# Design review: a minibinder against a Chloroflexota PPM-type phosphatase domain-containing protein

Target sequence, possibly one domain of the protein: METRQVSSTVIEVLHLINRSNMMQTTQETLTTAQNERLHTLLLRNGAGRPVLALHIGSQQDSGLQRKYRPNEDCLFVMHGTMPSPAPALLPTPFVLLVVADGMGGQGYGRTASRLAVQSLVAYMSSSLSTQQSAQASLLALLRAGIQEANRVVYERNLRQHLGMGTTLMAVLLSETTASVAHVGDSRLYRYRPPTGLAQITRDHSVVAALVTAGIIEPDEIYTHPHRNQLYRSLGEQATVDVETTTLALAAGDILLVCTDGLWEMVRDQQIAAILTTPMPTPMDTAHALIQAALAGGGADNVSAIVAEASQVL

Starting binder: MITDEEFKEALLEILGGESDEEGESNGDEDEERKEFFKNVVFIDMGEDEEEKEEWFEDLKELARERRRRR

The predicted pose of the binder on its target:
């Protein structure tokens, strides 16, 4: 284990503004030791025109109270190109953002979260690789991918007599749309100036249901004795209700995908303040969010993915 | 980088596990799969390099298990 571990980004090569067309160009390849501060991706429409620039960073930490246990959160970020459902349109780039928060004790939460993310990535990679598969809506593919992840965790539980489970949140960015599917209480936030921070996803937690029923006040979700209980998670039953939605992306938007280790420790006002503090990269913003969660108690594993959308120059 | 190679190997296990290279040619789909492989980039998973390698080995094993199921 090196004390100078560089960013966990596989390859951070930023040749901004040099990529304005889908024409074949020589991709410059840098080693991880040449790690740059920005990882910029271009989203393009079906005509091949860039429509948004994305800058992405992520960070994860086991948390102070669990630092000697395996981290049971899993996150994954990838970028690719998928065929268009219409023959006259060019293939378009996509970005997939995933977090999972594993549970089950004895380290099985790590097994569950990793298995769920791997199953989803496998499903989405297969589904997005051909035009025939891509003709299904992106929401339908995400829903089916999460159902597949649930089935894999559920069957592993049956086969090995376990009770492990996990949340799963998947956000697929293409053109100017985010397609969102989730189970559990990991969250997607969007910050949009000037309107501010909004939580996009609904928590599938007992306390969220109690708030909706008027039984407790919203601020009590952070202190309630049952704040960690979910009413939807992967692995418990052969099928699961997957919640889906879409949202439009605009230049200036900041997306935050995170597990409950973040939002239980860092309230919305502070999240918004950190997201809007100028930083060299979204990786630095994700790091600041992690540090705020540790300062707030560090009670759980913490994961954050920050995606900033900007105007294409 | 070795992690990019592991990711692409795992994708090959997932996408081409049942393909017959000698006889299976569905021209348009094969070209789309080739383009997908060329353009997919793993960005981050929040883990150190050694844990990333382990994660991709697990992904390849999951792909093999999927092929063994009906």
């Amino acid at each position: 284990m090196e004390t100078r571990q560089v960013s966990s980004t596989v390859i951070e090569v930023l040749h901004l503004i040099n990529r304005s067309n889908m024409m074949q160009t020589t991709q410059e390849t840098l080693t991880t030791a040449q790690n740059e501060r920005l990882h910029t991706l271009l989203l393009r429409n079906g005509a091949g025109r860039p429509v948004l620039a994305l800058h992405i960073g992520s960070q994860q930490d086991s948390g102070l109270q669990r630092k000697y246990r395996p981290n049971e959160d899993c996150l994954f970020v990838m970028h690719g190109t998928m065929p268009s459902p219409a023959p006259a349109l060019l293939p378009t780039p996509f970005v997939l953002l995933v977090v999972a928060d594993g549970m089950g004790g004895q380290g099985y939460g790590r097994t569950a979260s990793r298995l769920a993310v791997q199953s989803l990535v496998a499903y989405m990679s297969s589904s997005l690789s051909t035009q025939q598969s891509a003709q299904a809506s992106l929401l339908a593919l995400l829903r089916a991918g999460i159902q597949e992840a649930n089935r894999v965790v559920y069957e592993r539980n049956l086969r090995q007599h376990l009770g492990m489970g996990t949340t799963l949140m998947a956000v697929l960015l293409s053109e100017t749309t985010a397609s969102v599917a989730h189970v559990g209480d990991s969250r997607l936030y969007r910050y949009r100036p000037p309107t501010g921070l909004a939580q996009i996803t609904r928590d599938h937690s007992v306390v969220a249901a109690l708030v909706t029923a008027g039984i407790i006040e919203p601020d009590e979700i952070y202190t309630h004795p049952h704040r960690n209980q979910l009413y939807r998670s992967l692995g418990e039953q052969a099928t699961v209700d997957v919640e889906t939605t879409t949202l439009a992306l605009a230049a200036g938007d900041i997306l935050l995908v995170c597990t409950d280790g973040l939002w239980e420790m860092v309230r919305d006002q502070q999240i918004a303040a950190i997201l809007t503090t100028p930083m060299p990269t979204p990786m630095d913003t994700a790091h600041a969010l992690i540090q705020a969660a540790l300062a707030g108690g560090g009670a759980d594993n913490v994961s954050a993915i920050v995606a900033e959308a900007s105007q294409v120059l | 980088m070795i992690t990019d190679e592991e990711f692409k190997e795992a994708l090959l296990e997932i996408l081409g596990g049942e393909s017959d290279e000698e006889g299976e040619s569905n021209g348009d789909e094969d070209e789309e799969r080739k383009e997908f492989f060329k353009n997919v980039v793993f960005i981050d998973m929040g883990e150190d390099e050694e844990e990333k390698e382990e994660w991709f080995e697990d992904l390849k094993e999951l792909a093999r298990e999927r092929r063994r199921r009906r």

The site combined target strands, including the stretch from F76 to H79, with a helical face running from R110 to S129 and a charged patch around R151 and R156. The binder began with its short strand paired to target V77 and H79 and its helices against the surrounding surface. All structures and changes in binding described here were computed, not measured.

## E29->P + F42->S + D44->A

In the starting binder, E29 touched target T130, F42 lay against target F76, and D44 hydrogen-bonded to target S58 and V77. The mutant came out behind in the prediction and could not be placed reliably. Losing an aromatic contact or putting proline in helix 2 may have hurt, but the effects were not separated.

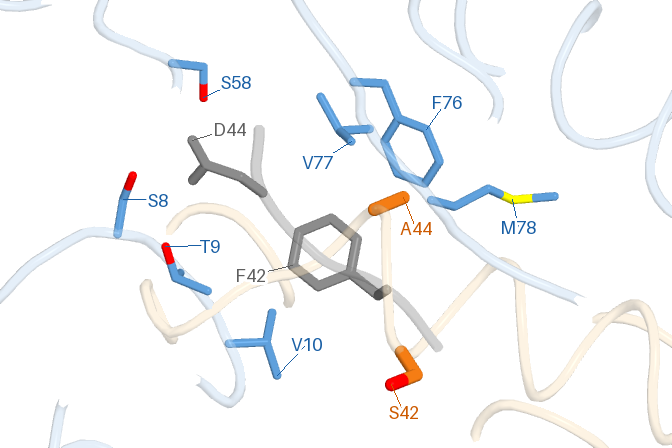
D44->A and F42->S overlaid on the earlier pose near target S58, F76 and V77, with old side chains gray, new ones orange and target residues blue. Here and below, any dashes link polar atoms that lie close in one sampled model; some don't hold up in repeat predictions, and the text doesn't count them.

## G46->Q + K52->H + F56->Y

Binder loop residue G46 grazed target Q60 and L75, while K52 and F56 in helix 3 had no consistent partners. The calculation disfavored this combination and left its pose uncertain. The loop may have needed glycine's flexibility, though the contacts offered no explanation.

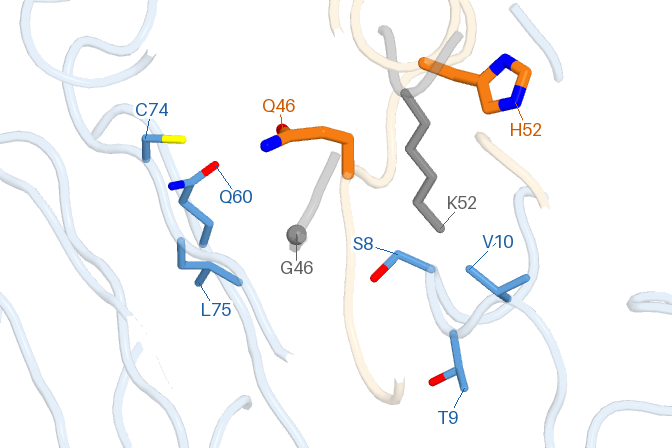
G46->Q and K52->H overlaid on the earlier pose, with target Q60, C74 and L75.

## D48->E + E54->M + L59->A

The binder's loop residue D48 had no stable contact. In helix 3, E54 brushed target R110 and R114, and L59 rested on target Q118. This mutant fell behind the starting design in the prediction, with no dependable pose. Removing a negative charge near arginines or shortening the leucine could have been responsible.

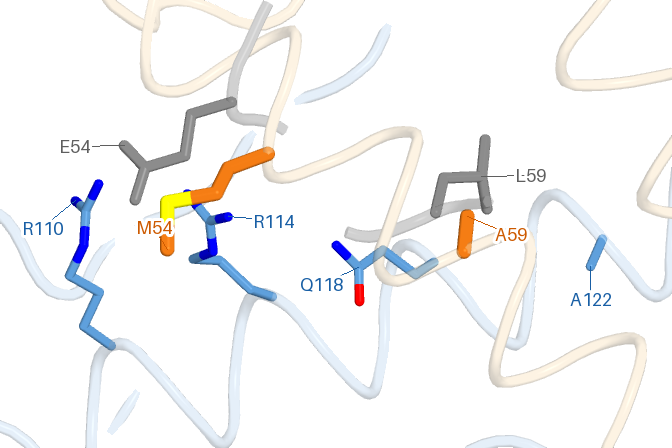
E54->M and L59->A with target R110, R114 and Q118.

## L59->I

This substitution changed only the branching of the binder side chain against target Q118. The prediction was essentially unchanged, so the starting design remained the current lead. Isoleucine's similar bulk may have sufficed, but the pose was too uncertain to show its contacts.

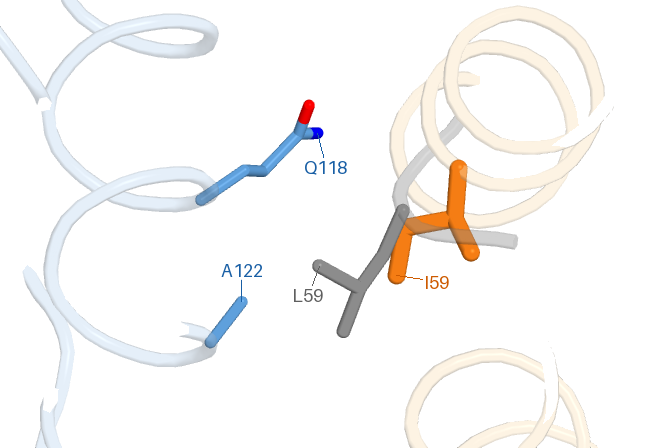
L59->I with target Q118 and A122.

## D44->N + G46->Y + R69->D

Binder D44 bonded to target S58 and V77, G46 skimmed target Q60 and L75, and R69 paired with target E155 while lying against the like-charged R151. The mutant came out level in the calculation and was not kept.

The pose shifted. N44 traded its hydrogen bonds for contact with target F76, and Y46 found no lasting partner. D69 formed salt bridges with target R151 and R159 but sat near E155, perhaps exchanging one repulsion for another.

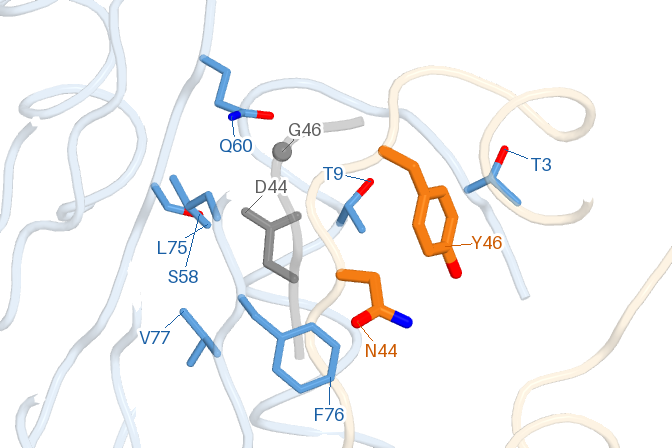
D44->N and G46->Y with target S58, Q60, F76 and V77.

## W55->F

W55, in binder helix 3, sat against target F76, R114 and Q118, with a backbone hydrogen bond to Q118. Phenylalanine came out far ahead in the prediction, and this mutant became the current lead.

F55 preserved those contacts and reached target V117. Elsewhere, binder I14 and E18 engaged target S126, and E47 gained a salt bridge to target R110. The smaller ring probably fitted better between the target's strand and helix, letting the rest of the binder settle.

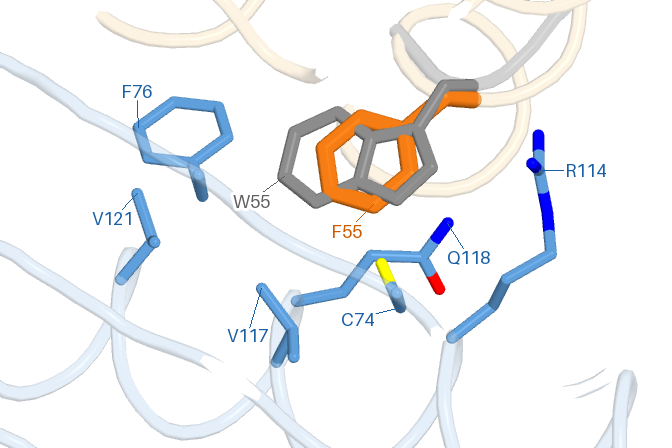
W55->F with target F76, R114, V117 and Q118.

## M45->P

Binder M45, just beyond the strand, leaned on target F76. The calculation strongly disfavored proline and gave no trustworthy pose. Proline removes both a long hydrophobic side chain and a backbone NH, and its rigid ring may have distorted the strand's exit.

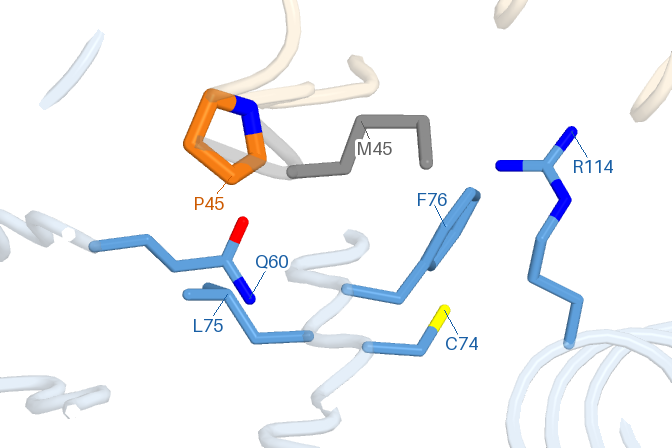
M45->P with target C74, L75 and F76.

## F36->T + N39->D + I43->T

In binder helix 2, F36 nestled among target F94, S125, L128 and S129, and N39 hydrogen-bonded to target T81. Strand residue I43 contacted target H39, V77, M78 and H79. The prediction put this mutant far behind the current lead, with its placement unresolved. Replacing two well-packed hydrophobic residues with small, polar threonines was a likely cause, although D39 could have contributed.

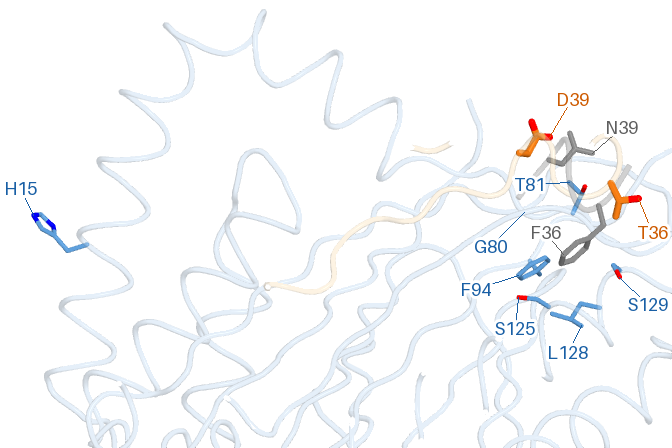
F36->T and N39->D with target T81, F94, S125 and L128.

## E29->L + E47->L + D58->N

Binder E29 touched target T130, loop residue E47 formed salt bridges with target R110 and R114, and D58 lightly met target Q118. The calculation favored the mutant, and all three substitutions joined F55 in the current lead.

L29 had no persistent contact, L47 lay against target R114, and N58 still only grazed target Q118. Binder E54 now paired with both arginines, and E51 with R114. Neighboring acids apparently took over the charge pairing while leucine added packing, but no substitution was tested alone.

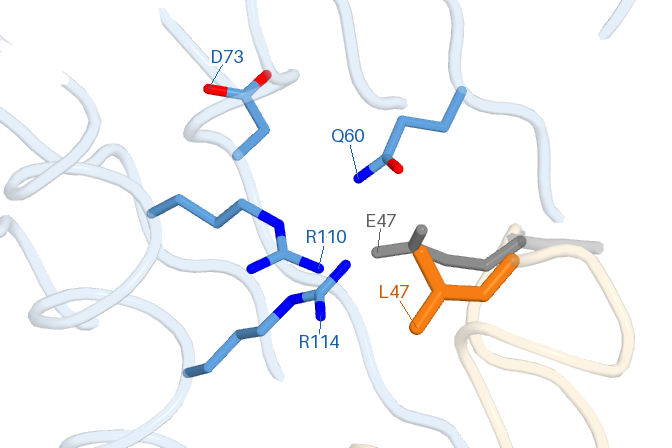
E47->L with target R110 and R114.

## L11->F + R33->H + V41->T

L11 in binder helix 1 scarcely reached target S125, R33 in helix 2 touched target T130, and strand residue V41 both contacted and backbone-paired with target H79. This mutant came out ahead in the prediction and became the current lead.

F11 lay against target F76, V121 and A122, H33 hydrogen-bonded to target S126, and T41 kept the backbone pairing. Binder L15 and F37 gained contacts as F7 and I14 lost theirs. The new phenyl ring may have covered the hydrophobic patch better, though the gain belonged to the set.

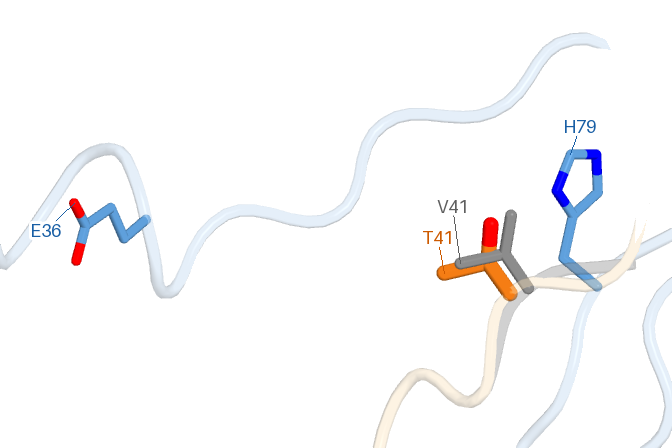
V41->T with target E36 and H79.

## M45->P on the updated lead

Binder M45 still rested on target F76 when this substitution recurred. Once more the mutant landed far behind in the prediction, without a reliable pose. The intervening changes evidently did not compensate for lost packing or a constrained backbone.

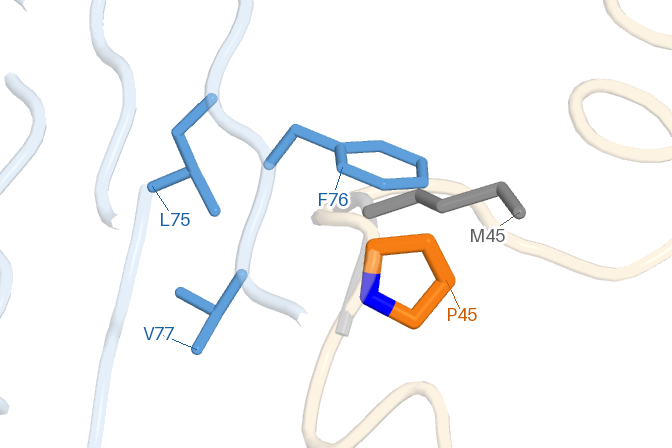
M45->P with target L75, F76 and V77.

## D20->E

D20 lay in a binder loop with no regular target contact. The calculation showed no clear preference, and the current lead stood. E20 was equally unengaged, which probably explained the tolerance, although binder I43 lost its contact with target H39.

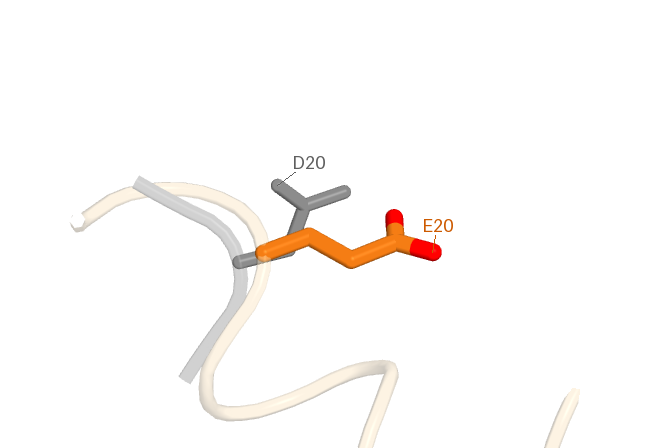
D20->E, with no target residue near enough to draw.

## F42->L + I43->A + R70->Y

On the binder strand, F42 covered target F76 and M78, while I43 touched target H39 and V77 through H79. Terminal R70 had no fixed partner. The mutant was heavily disfavored by the calculation, and its binding mode was unclear. Both mutants that shrank I43 fared badly, suggesting that the strand needed side-chain packing as well as backbone bonds, though neither isolated that position.

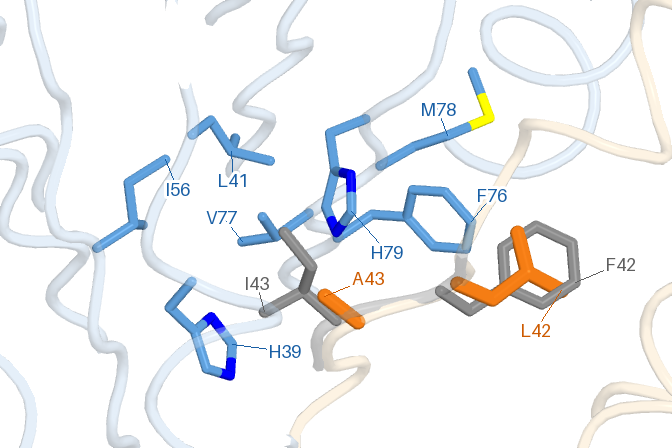
I43->A and F42->L with target H39, F76, V77, M78 and H79.

## H33->L + N39->T + F55->Y

Binder H33 hydrogen-bonded to target S126, N39 brushed target H79 through T81, and F55 contacted target F76, R114 and Q118. In the prediction, the mutant finished far behind.

L33 lost the hydrogen bond, T39 bonded to the backbone of target T81, and Y55 kept the ring's partners. Binder F11, N58 and L62 lost interactions with target F76, R114 and L115, respectively. Tyrosine, like tryptophan, may have been too large or polar here, but the missing bond at position 33 could also have mattered.

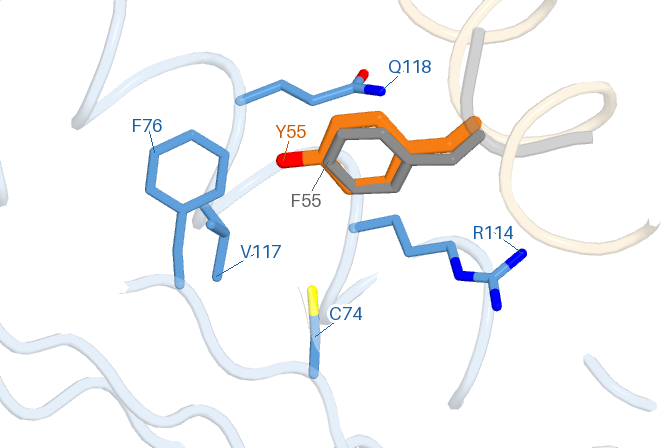
F55->Y with target F76, R114, V117 and Q118.

## E18->M

E18 in binder helix 1 had no sustained contact in the current lead. Methionine came out about even in the prediction and was not adopted. M18 reached target A122 and Y123, but binder H33 let go of target S126, so gains and losses may have cancelled.

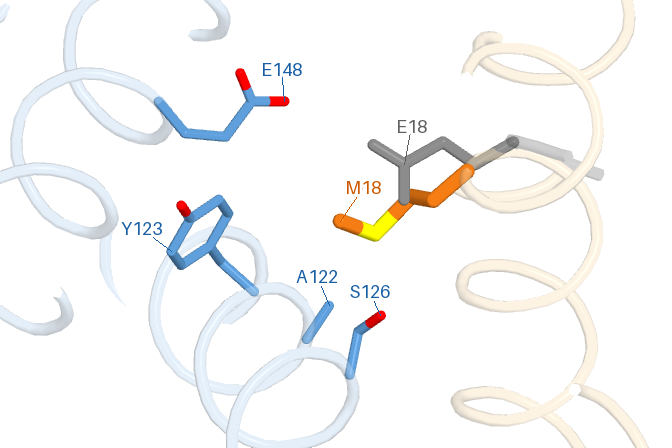
E18->M with target A122, Y123 and S126.

## L11->F + E29->L + R33->H + V41->T + E47->L + W55->F + D58->N

The best design carried these seven substitutions. It came out far ahead of the start in the prediction, with a confidently modelled interface.

Final binder: MITDEEFKEAFLEILGGESDEEGESNGDLDEEHKEFFKNVTFIDMGLDEEEKEEFFENLKELARERRRRR

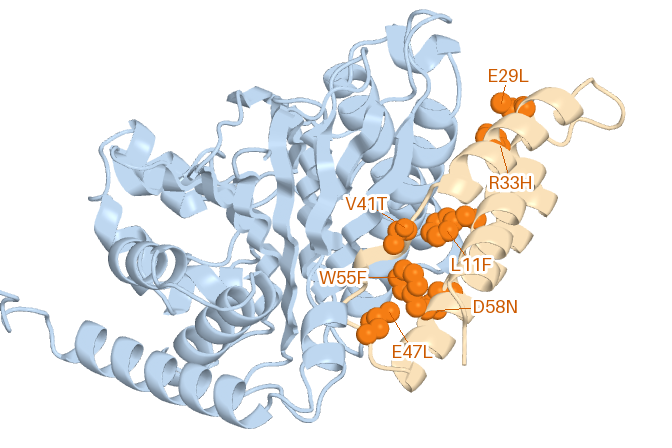
The final complex, with the target pale blue, the binder pale orange and side chains that differ from the start as orange spheres.

## What the predictions favored

The predictions favored a binder strand, at positions 41 to 44, paired with the backbone of target V77 and H79. Hydrophobic binder residues F11, F42, M45 and F55 surrounded target F76, while I43 covered the adjoining strand surface and F36 met target F94 and L128. Phenylalanine in place of tryptophan at 55 was the only gain traced to a single substitution.

Polar partners completed the modelled interface: binder H33 for target S126, E54 and N58 for the target's R110/R114 patch, and E65 for target R156 and R159. Their individual contributions remained untested.

The clearest thing to avoid was proline at binder position 45. Smaller side chains at 36, 42 and 43 and tyrosine at 55 were also disfavored, though only in combinations. New contacts at 18 or 69 brought no predicted advantage in mutants that also gave up existing ones.